Biochemist: The target is an SCP domain-containing protein.

Its sequence is: MSLITETTKGLNAERAKAGLPPLTPDDRLMQSAQQHSDFMDKAKTLTHQGENEPPFDQRIRNAGYVSSYEEENIAWTTGGAQEVVKLWMGDKPHRDNILNPKITNLGLGISPPENTGDASTARYWALDLAAPLG

The starting minibinder is: QLVFELRLKAKGKTLRATVRAETTKISFEPNGGGASPEVMALFLELHRQLKAAPLEERERLIKEAAKKLQAVLEATQ

Predicted complex (target, then binder):
Amino acid sequence: MSLITETTKGLNAERAKAGLPPLTPDDRLMQSAQQHSDFMDKAKTLTHQGENEPPFDQRIRNAGYVSSYEEENIAWTTGGAQEVVKLWMGDKPHRDNILNPKITNLGLGISPPENTGDASTARYWALDLAAPLG
Amino acid sequence: QLVFELRLKAKGKTLRATVRAETTKISFEPNGGGASPEVMALFLELHRQLKAAPLEERERLIKEAAKKLQAVLEATQ
Repeated sequence: MSLITETTKGLNAERAKAGLPPLTPDDRLMQSAQQHSDFMDKAKTLTHQGENEPPFDQRIRNAGYVSSYEEENIAWTTGGAQEVVKLWMGDKPHRDNILNPKITNLGLGISPPENTGDASTARYWALDLAAPLG
Repeated sequence: QLVFELRLKAKGKTLRATVRAETTKISFEPNGGGASPEVMALFLELHRQLKAAPLEERERLIKEAAKKLQAVLEATQ
């Protein structure tokens, strides 16, 4: 099971514990999140917006997702899917984004790419969370 | 599992990280401003040091890294 799939399951398990419907992966949000994780890895900087980068709401729109609501969580970790879910759920602002009843879709990006058989690699993570307009 | 919560503040910047000494895992998320390449390099170096060190040395390494991180956060922008 890939890191992205395992993390999606972990996030949706946390939402289920809170009585919330699961989030559905969306290819446009996956694109926006992957582009941002690639940017952070290249720049070696953990930030919601790099100097030459649009803000996350514009990145989501640039990928073709027209949102009524959007948020972003980011992280750097040498761990895997369980570690990143623990990290975000352990911090109220990041947990509140994941448990927001307004959102319906997610996108996840990681960089560098997952290496099969490597259980521990430092990666930049981006999680875009949104609800569509209408 | 021995877990260190690093919570460092300087000049309106906050750094929060979790370091798990037994598994050598390090996790970091932004709290207010993100992390510069210098900060990210220190975390990567700490990870390499932890992987090379026996468990009994890891607390010392984590505390030394925290001092370096505090100094970076206190440096002028």

Structural biologist: The structures and binding effects are all predictions, not measurements, and may be mistaken.

Biochemist: What does E29D, on the binder's third strand, do?

Structural biologist: The mutant is predicted to bind more weakly than the starting design, which remains the incumbent. Like glutamate, aspartate rests against target L87 and H94, near the matching negative charge of target D91. It even adds a hydrogen bond to H94, so the contacts don't explain the loss.

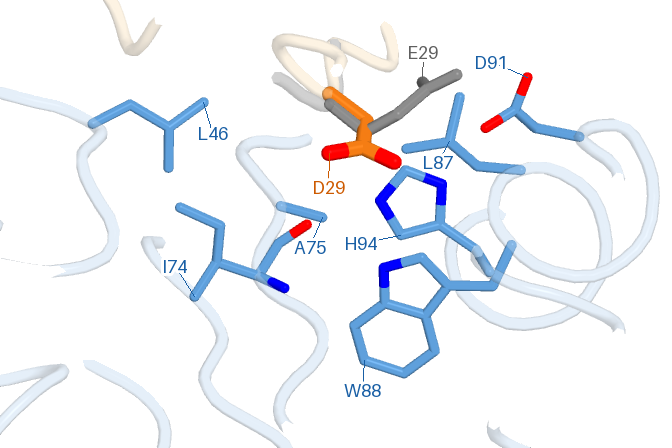
E29D is shown with the old side chain in gray, the new one in orange, and target residues including L87, D91 and H94 in blue. Dashes in these pictures mark polar contacts in a single prediction; a bond that most other predictions lack is treated as absent in the text.

Biochemist: How about N31H, on the same strand?

Structural biologist: It is predicted to be tolerated, with essentially no change. Asparagine has no lasting contact with the target, whereas histidine hydrogen-bonds to target D91. That bond brings no evident benefit, and the binder keeps N31.

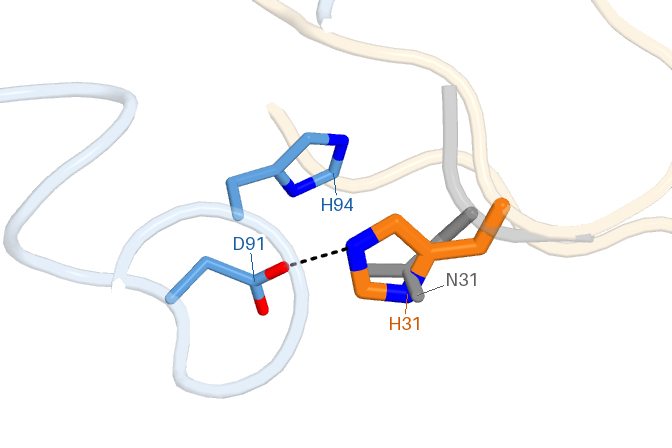
N31H appears beside target D91 and H94.

Biochemist: And P30L, next door?

Structural biologist: That substitution is predicted to be damaging. Proline nestles against target L46 and I74, while leucine finds no steady partner. Binder H47 gains contact with target S120, but this apparently doesn't make up for leaving the hydrophobic patch. Proline stays.

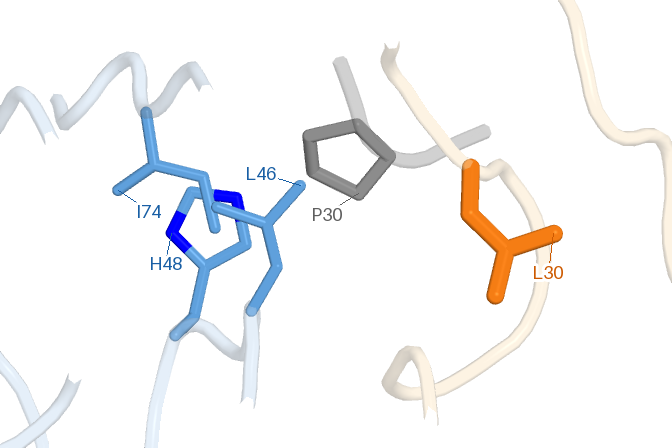
P30L is drawn with target L46, H48 and I74.

Biochemist: What happens with M40W, in the binder's first helix?

Structural biologist: The mutant is predicted to bind far more weakly and is dropped. Methionine lies against the aromatic rings of target W76 and Y124; with tryptophan, the binder cannot be placed reliably on the target. A flexible chain probably fits where a broad, rigid ring cannot.

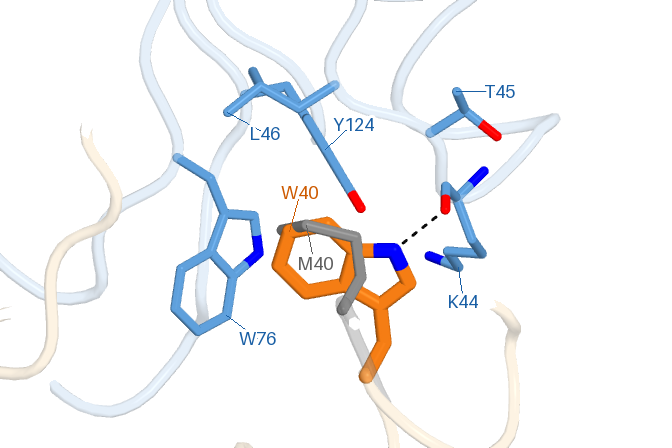
M40W is shown among target residues including L46, W76 and Y124.

Biochemist: Back on the third strand, what does P30T do?

Structural biologist: It is predicted to bind about as tightly as the incumbent. Threonine keeps proline's contact with target L46 but loses I74, while binder K25 gains packing against target E83. Since leucine loses L46 too, that may be the more important partner. The substitution isn't carried forward.

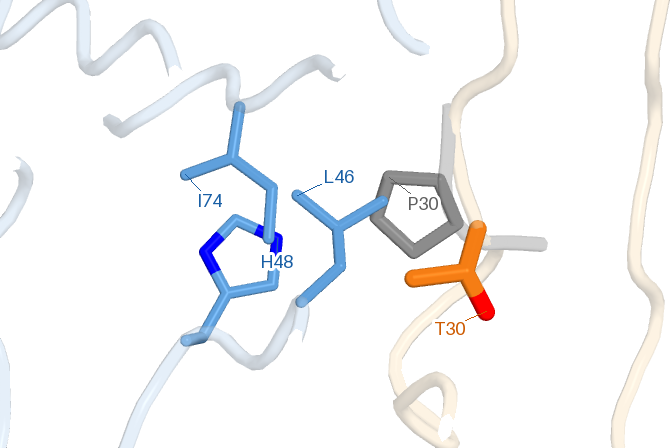
P30T appears with target L46, H48 and I74.

Biochemist: What about T18I, on the binder's second strand?

Structural biologist: This mutant is predicted to bind more tightly and becomes the incumbent. Threonine has no steady contact, and isoleucine only grazes target L87. Elsewhere, binder R7 gains a salt bridge to target D91, while binder R16 trades its own bridge with D91 for a hydrogen bond to the backbone of target L87 and packing on G90. The benefit may come from this rearrangement, from giving L87 a nonpolar neighbor, or from both.

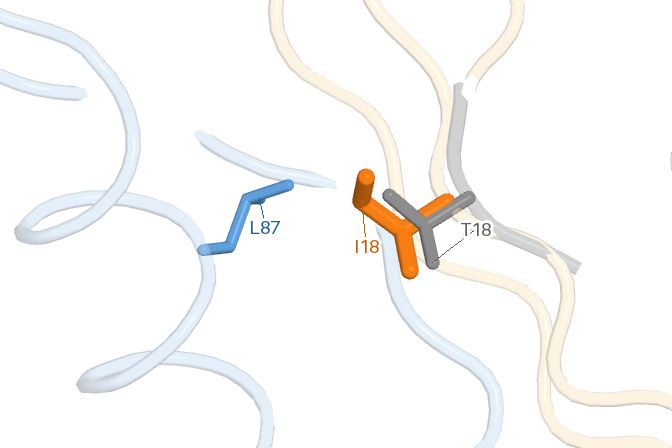
T18I is drawn beside target L87.

Biochemist: With I18 in place, how does H47Y fare?

Structural biologist: It is predicted to be severely damaging. Histidine, in the binder's first helix, sits against target T78 and S120. Tyrosine leaves no dependable model of the complex, perhaps because it is too long for the space beside those small polar residues. Histidine is retained.

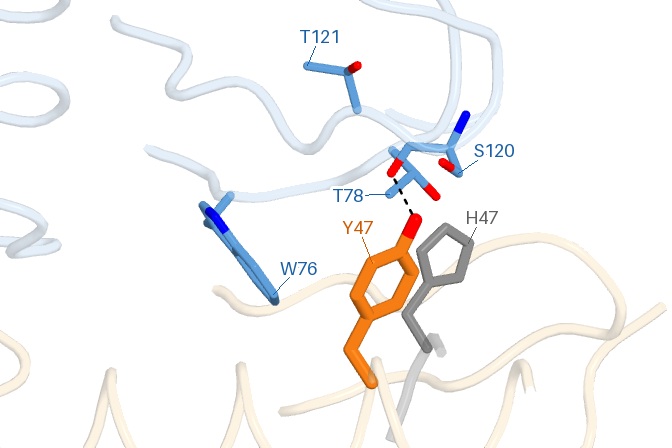
H47Y is shown with target W76, T78, S120 and T121.

Biochemist: And K25R, on the binder's third strand?

Structural biologist: The mutant is predicted to bind more weakly, so lysine stays. Lysine lies against target G79 and E83, whereas arginine merely brushes them and T78. Binder R7 also loses its salt bridge to target D91, and binder R16 its packing on target G90. With the charge unchanged, side-chain shape is the likelier cause.

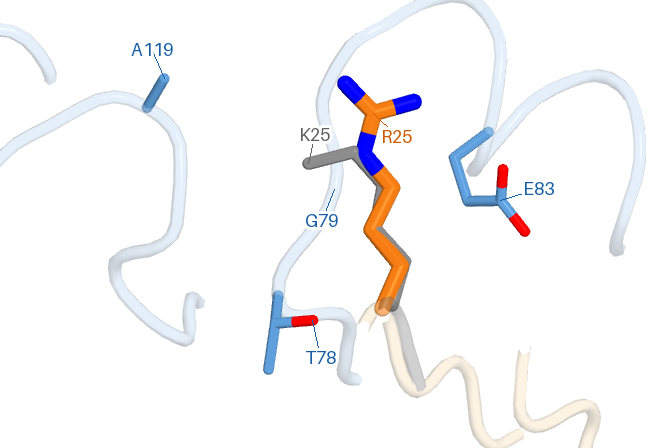
K25R appears near target T78, G79, E83 and A119.

Biochemist: What does R16T do on the second strand?

Structural biologist: It is predicted to be damaging and isn't kept. Arginine hydrogen-bonds to the backbone of target L87 and G90 and leans on G90 and D91. Threonine holds none of these, presumably for lack of reach. Despite some new contacts from binder S27 and E29, the salt bridge from binder R7 to target D91 disappears too.

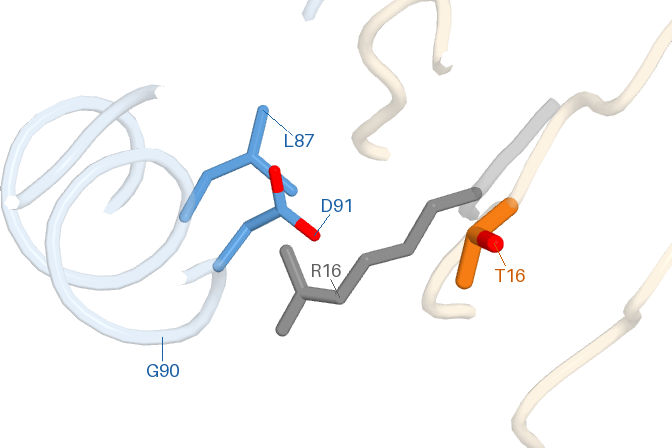
R16T is drawn with target L87, G90 and D91.

Biochemist: How does M40D compare with the incumbent?

Structural biologist: It is predicted to bind much more weakly. Methionine's packing against target W76 and Y124 gives way to a complex with no trustworthy arrangement. Burying a short, charged side chain against those rings is probably costly. Taken with M40W, this suggests that both shape and nonpolar character matter. Methionine remains.

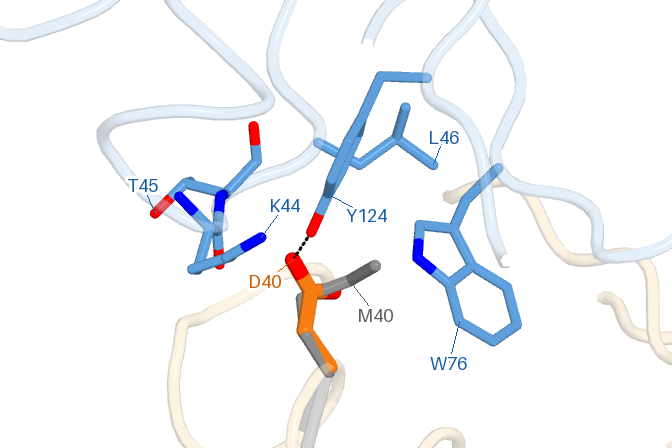
M40D is shown among target residues including K44, W76 and Y124.

Biochemist: What about F28E, on the binder's third strand?

Structural biologist: This substitution is predicted to be highly damaging and is set aside. Phenylalanine contacts target L46 and W76 while its backbone pairs with that of W76. With glutamate, the binder's placement becomes uncertain, likely because a carboxylate is poorly suited to this hydrophobic surface.

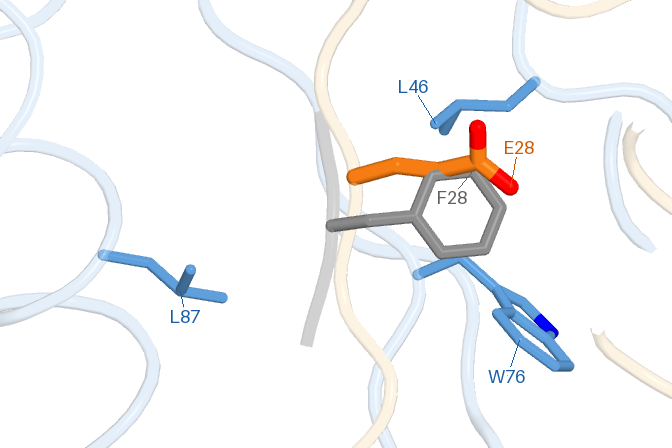
F28E appears with target L46, W76 and L87.

Biochemist: And A35L, in the loop after that strand?

Structural biologist: The mutant is predicted to bind far more weakly, so alanine stays. Alanine's backbone hydrogen-bonds to the backbone of target L46. Leucine preserves that bond, packs against L46 and adds a backbone hydrogen bond to target T45. These contacts don't account for the drop, though the extra bulk might strain the loop.

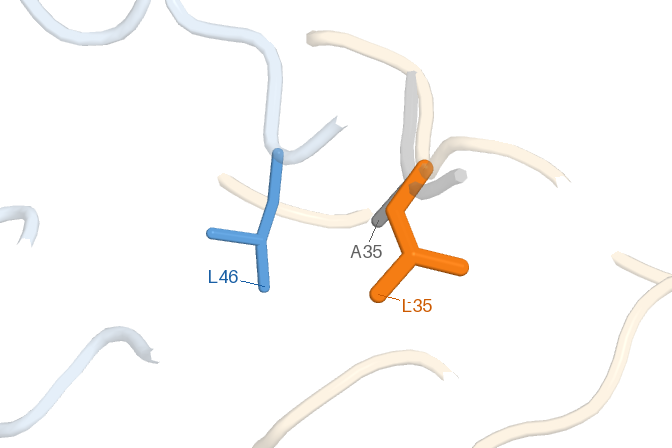
A35L is drawn next to target L46.

Biochemist: What is the effect of L73Y, in the binder's second helix?

Structural biologist: It is predicted to bind far more tightly, and the new incumbent carries T18I+L73Y. Neither leucine nor tyrosine makes sustained contact with the target. Binder S27 gains packing against target T77, which hardly explains so large a change. An indirect effect on the binder's fold is possible.

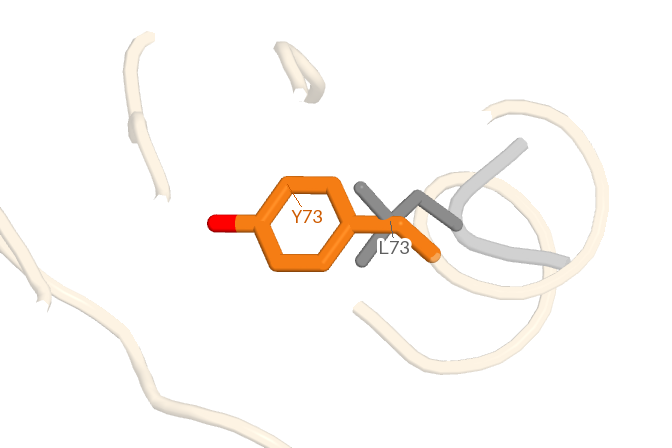
L73Y is shown with no target residue close enough to be drawn.

Biochemist: How about G33Y, in the binder's loop?

Structural biologist: That is predicted to be very damaging. Glycine lightly touches target T47, and tyrosine has no stable partner. Elsewhere, target E83 gains contact with binder S27 but loses binder K25, and binder I18 settles against target L87. Those shifts offer no clear explanation; the loop may need glycine's backbone freedom. Glycine is kept.

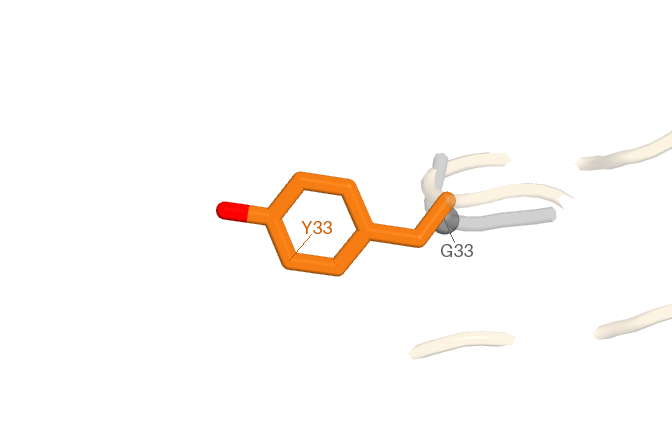
G33Y appears without target residues, as none is near enough to be drawn.

Biochemist: What does L44V do in the first helix?

Structural biologist: It is predicted to be tolerated, leaving binding about the same. Valine rests against target W76 as leucine does, so a smaller hydrophobic side chain seems sufficient. The incumbent keeps L44.

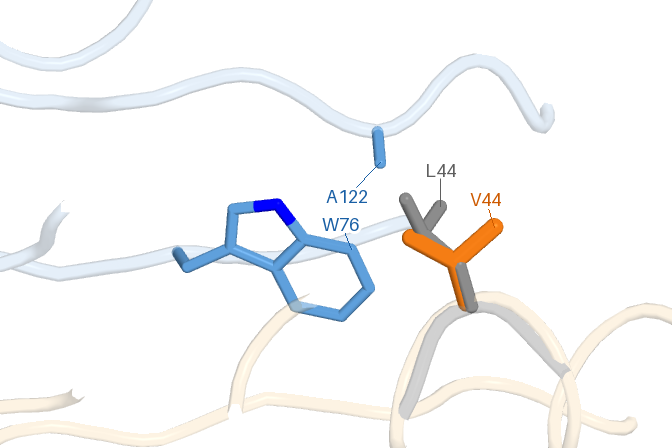
L44V is drawn with target W76 and A122.

Biochemist: And S27L, on the third strand?

Structural biologist: The mutant is predicted to bind much more weakly and is discarded. Serine hydrogen-bonds to target T77 and fits against T77 and L87. Leucine loses T77, touching target L87 and D91 instead. Binder R16 loses its hold on those same residues, and binder R20 its packing on target E83, suggesting that the larger side chain displaces the binder.

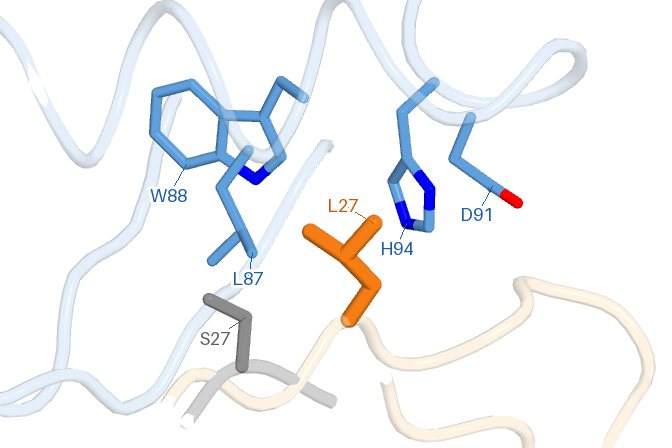
S27L is shown with the old binder laid onto the new pose, beside target L87, W88, D91 and H94.

Biochemist: What about S27Y at the same position?

Structural biologist: It too is predicted to be severely damaging. Tyrosine lies against target T77, E83 and L87 but lacks serine's hydrogen bond to T77. Hydrogen bonds from binder R16 to the target's L87 backbone and from binder E29 to target H94 also vanish. The site appears to need its hydroxyl on a small side chain, and serine stays.

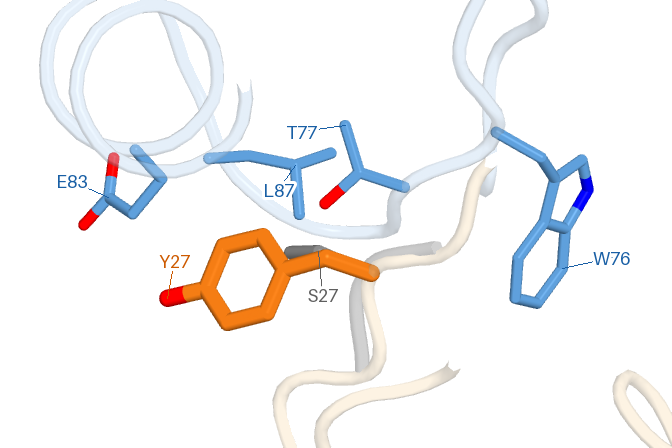
S27Y appears among target W76, T77, E83 and L87.

Biochemist: How does F28V fare?

Structural biologist: It is predicted to be advantageous and joins the incumbent. Valine preserves phenylalanine's packing against target L46 and W76 and the backbone pairing with W76. Binder M40 now reaches target L46, although binder S27 and H47 lose packing on target T77 and S120, respectively. Unlike glutamate, valine keeps the site nonpolar, and its compact, strand-favoring shape may let M40 settle closer.

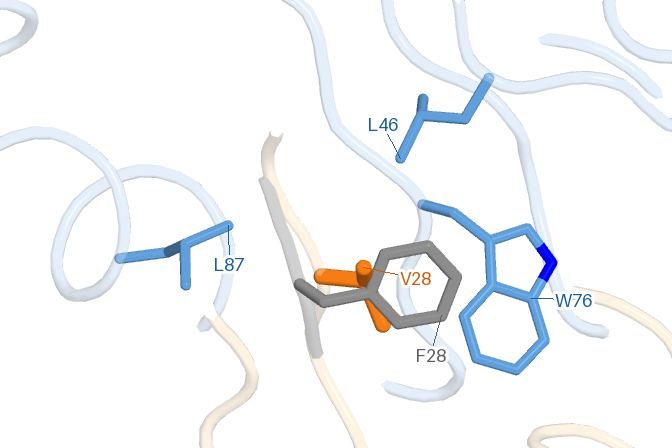
F28V is drawn with target L46, W76 and L87.

Biochemist: Which design is best overall?

Structural biologist: The one carrying T18I+F28V+L73Y. It is predicted to bind far more tightly than the starting design, and its interface is modelled with confidence.

Its sequence is: QLVFELRLKAKGKTLRAIVRAETTKISVEPNGGGASPEVMALFLELHRQLKAAPLEERERLIKEAAKKLQAVYEATQ

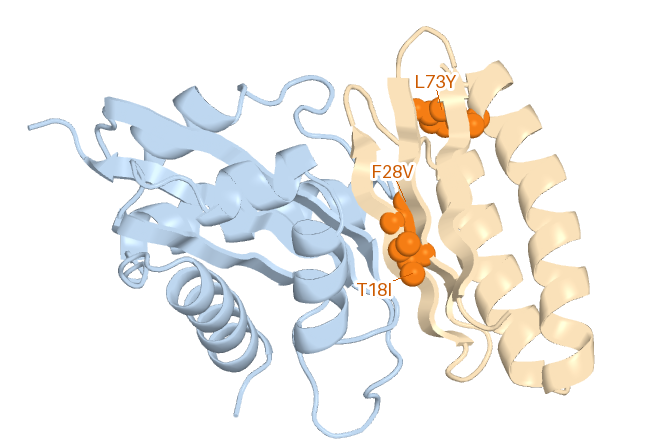
The whole final complex is shown with the target in pale blue, the binder in pale orange, and the side chains changed by T18I+F28V+L73Y as orange spheres.

Biochemist: So what does this target want from a binder?

Structural biologist: The predictions favor a strand that pairs, through the backbone of binder positions 26 and 28, with target T78 and W76. Around it, nonpolar side chains cover target L46, I74, W76 and Y124. On the binder, that means a compact valine at 28, a flexible methionine at 40, proline or threonine at 30, and leucine or valine at 44, alongside I26 and F43.

On the polar side, they favor a small serine at binder position 27 bonding to target T77, and a long arginine at binder position 16 reaching the backbone of target L87 and G90. Binder R7 and R20 form salt bridges with target D91 and E83, respectively. The binder also does better with isoleucine at 18, beside target L87, and with tyrosine at its own position 73, away from the interface.

They disfavor acidic residues at binder positions 28 and 40, and bulkier replacements at 27, 30, 33, 35, 40 and 47. Even the charge-preserving K25R and E29D are predicted to weaken binding, so fit appears to matter alongside charge, and an added contact alone is no assurance of a better design.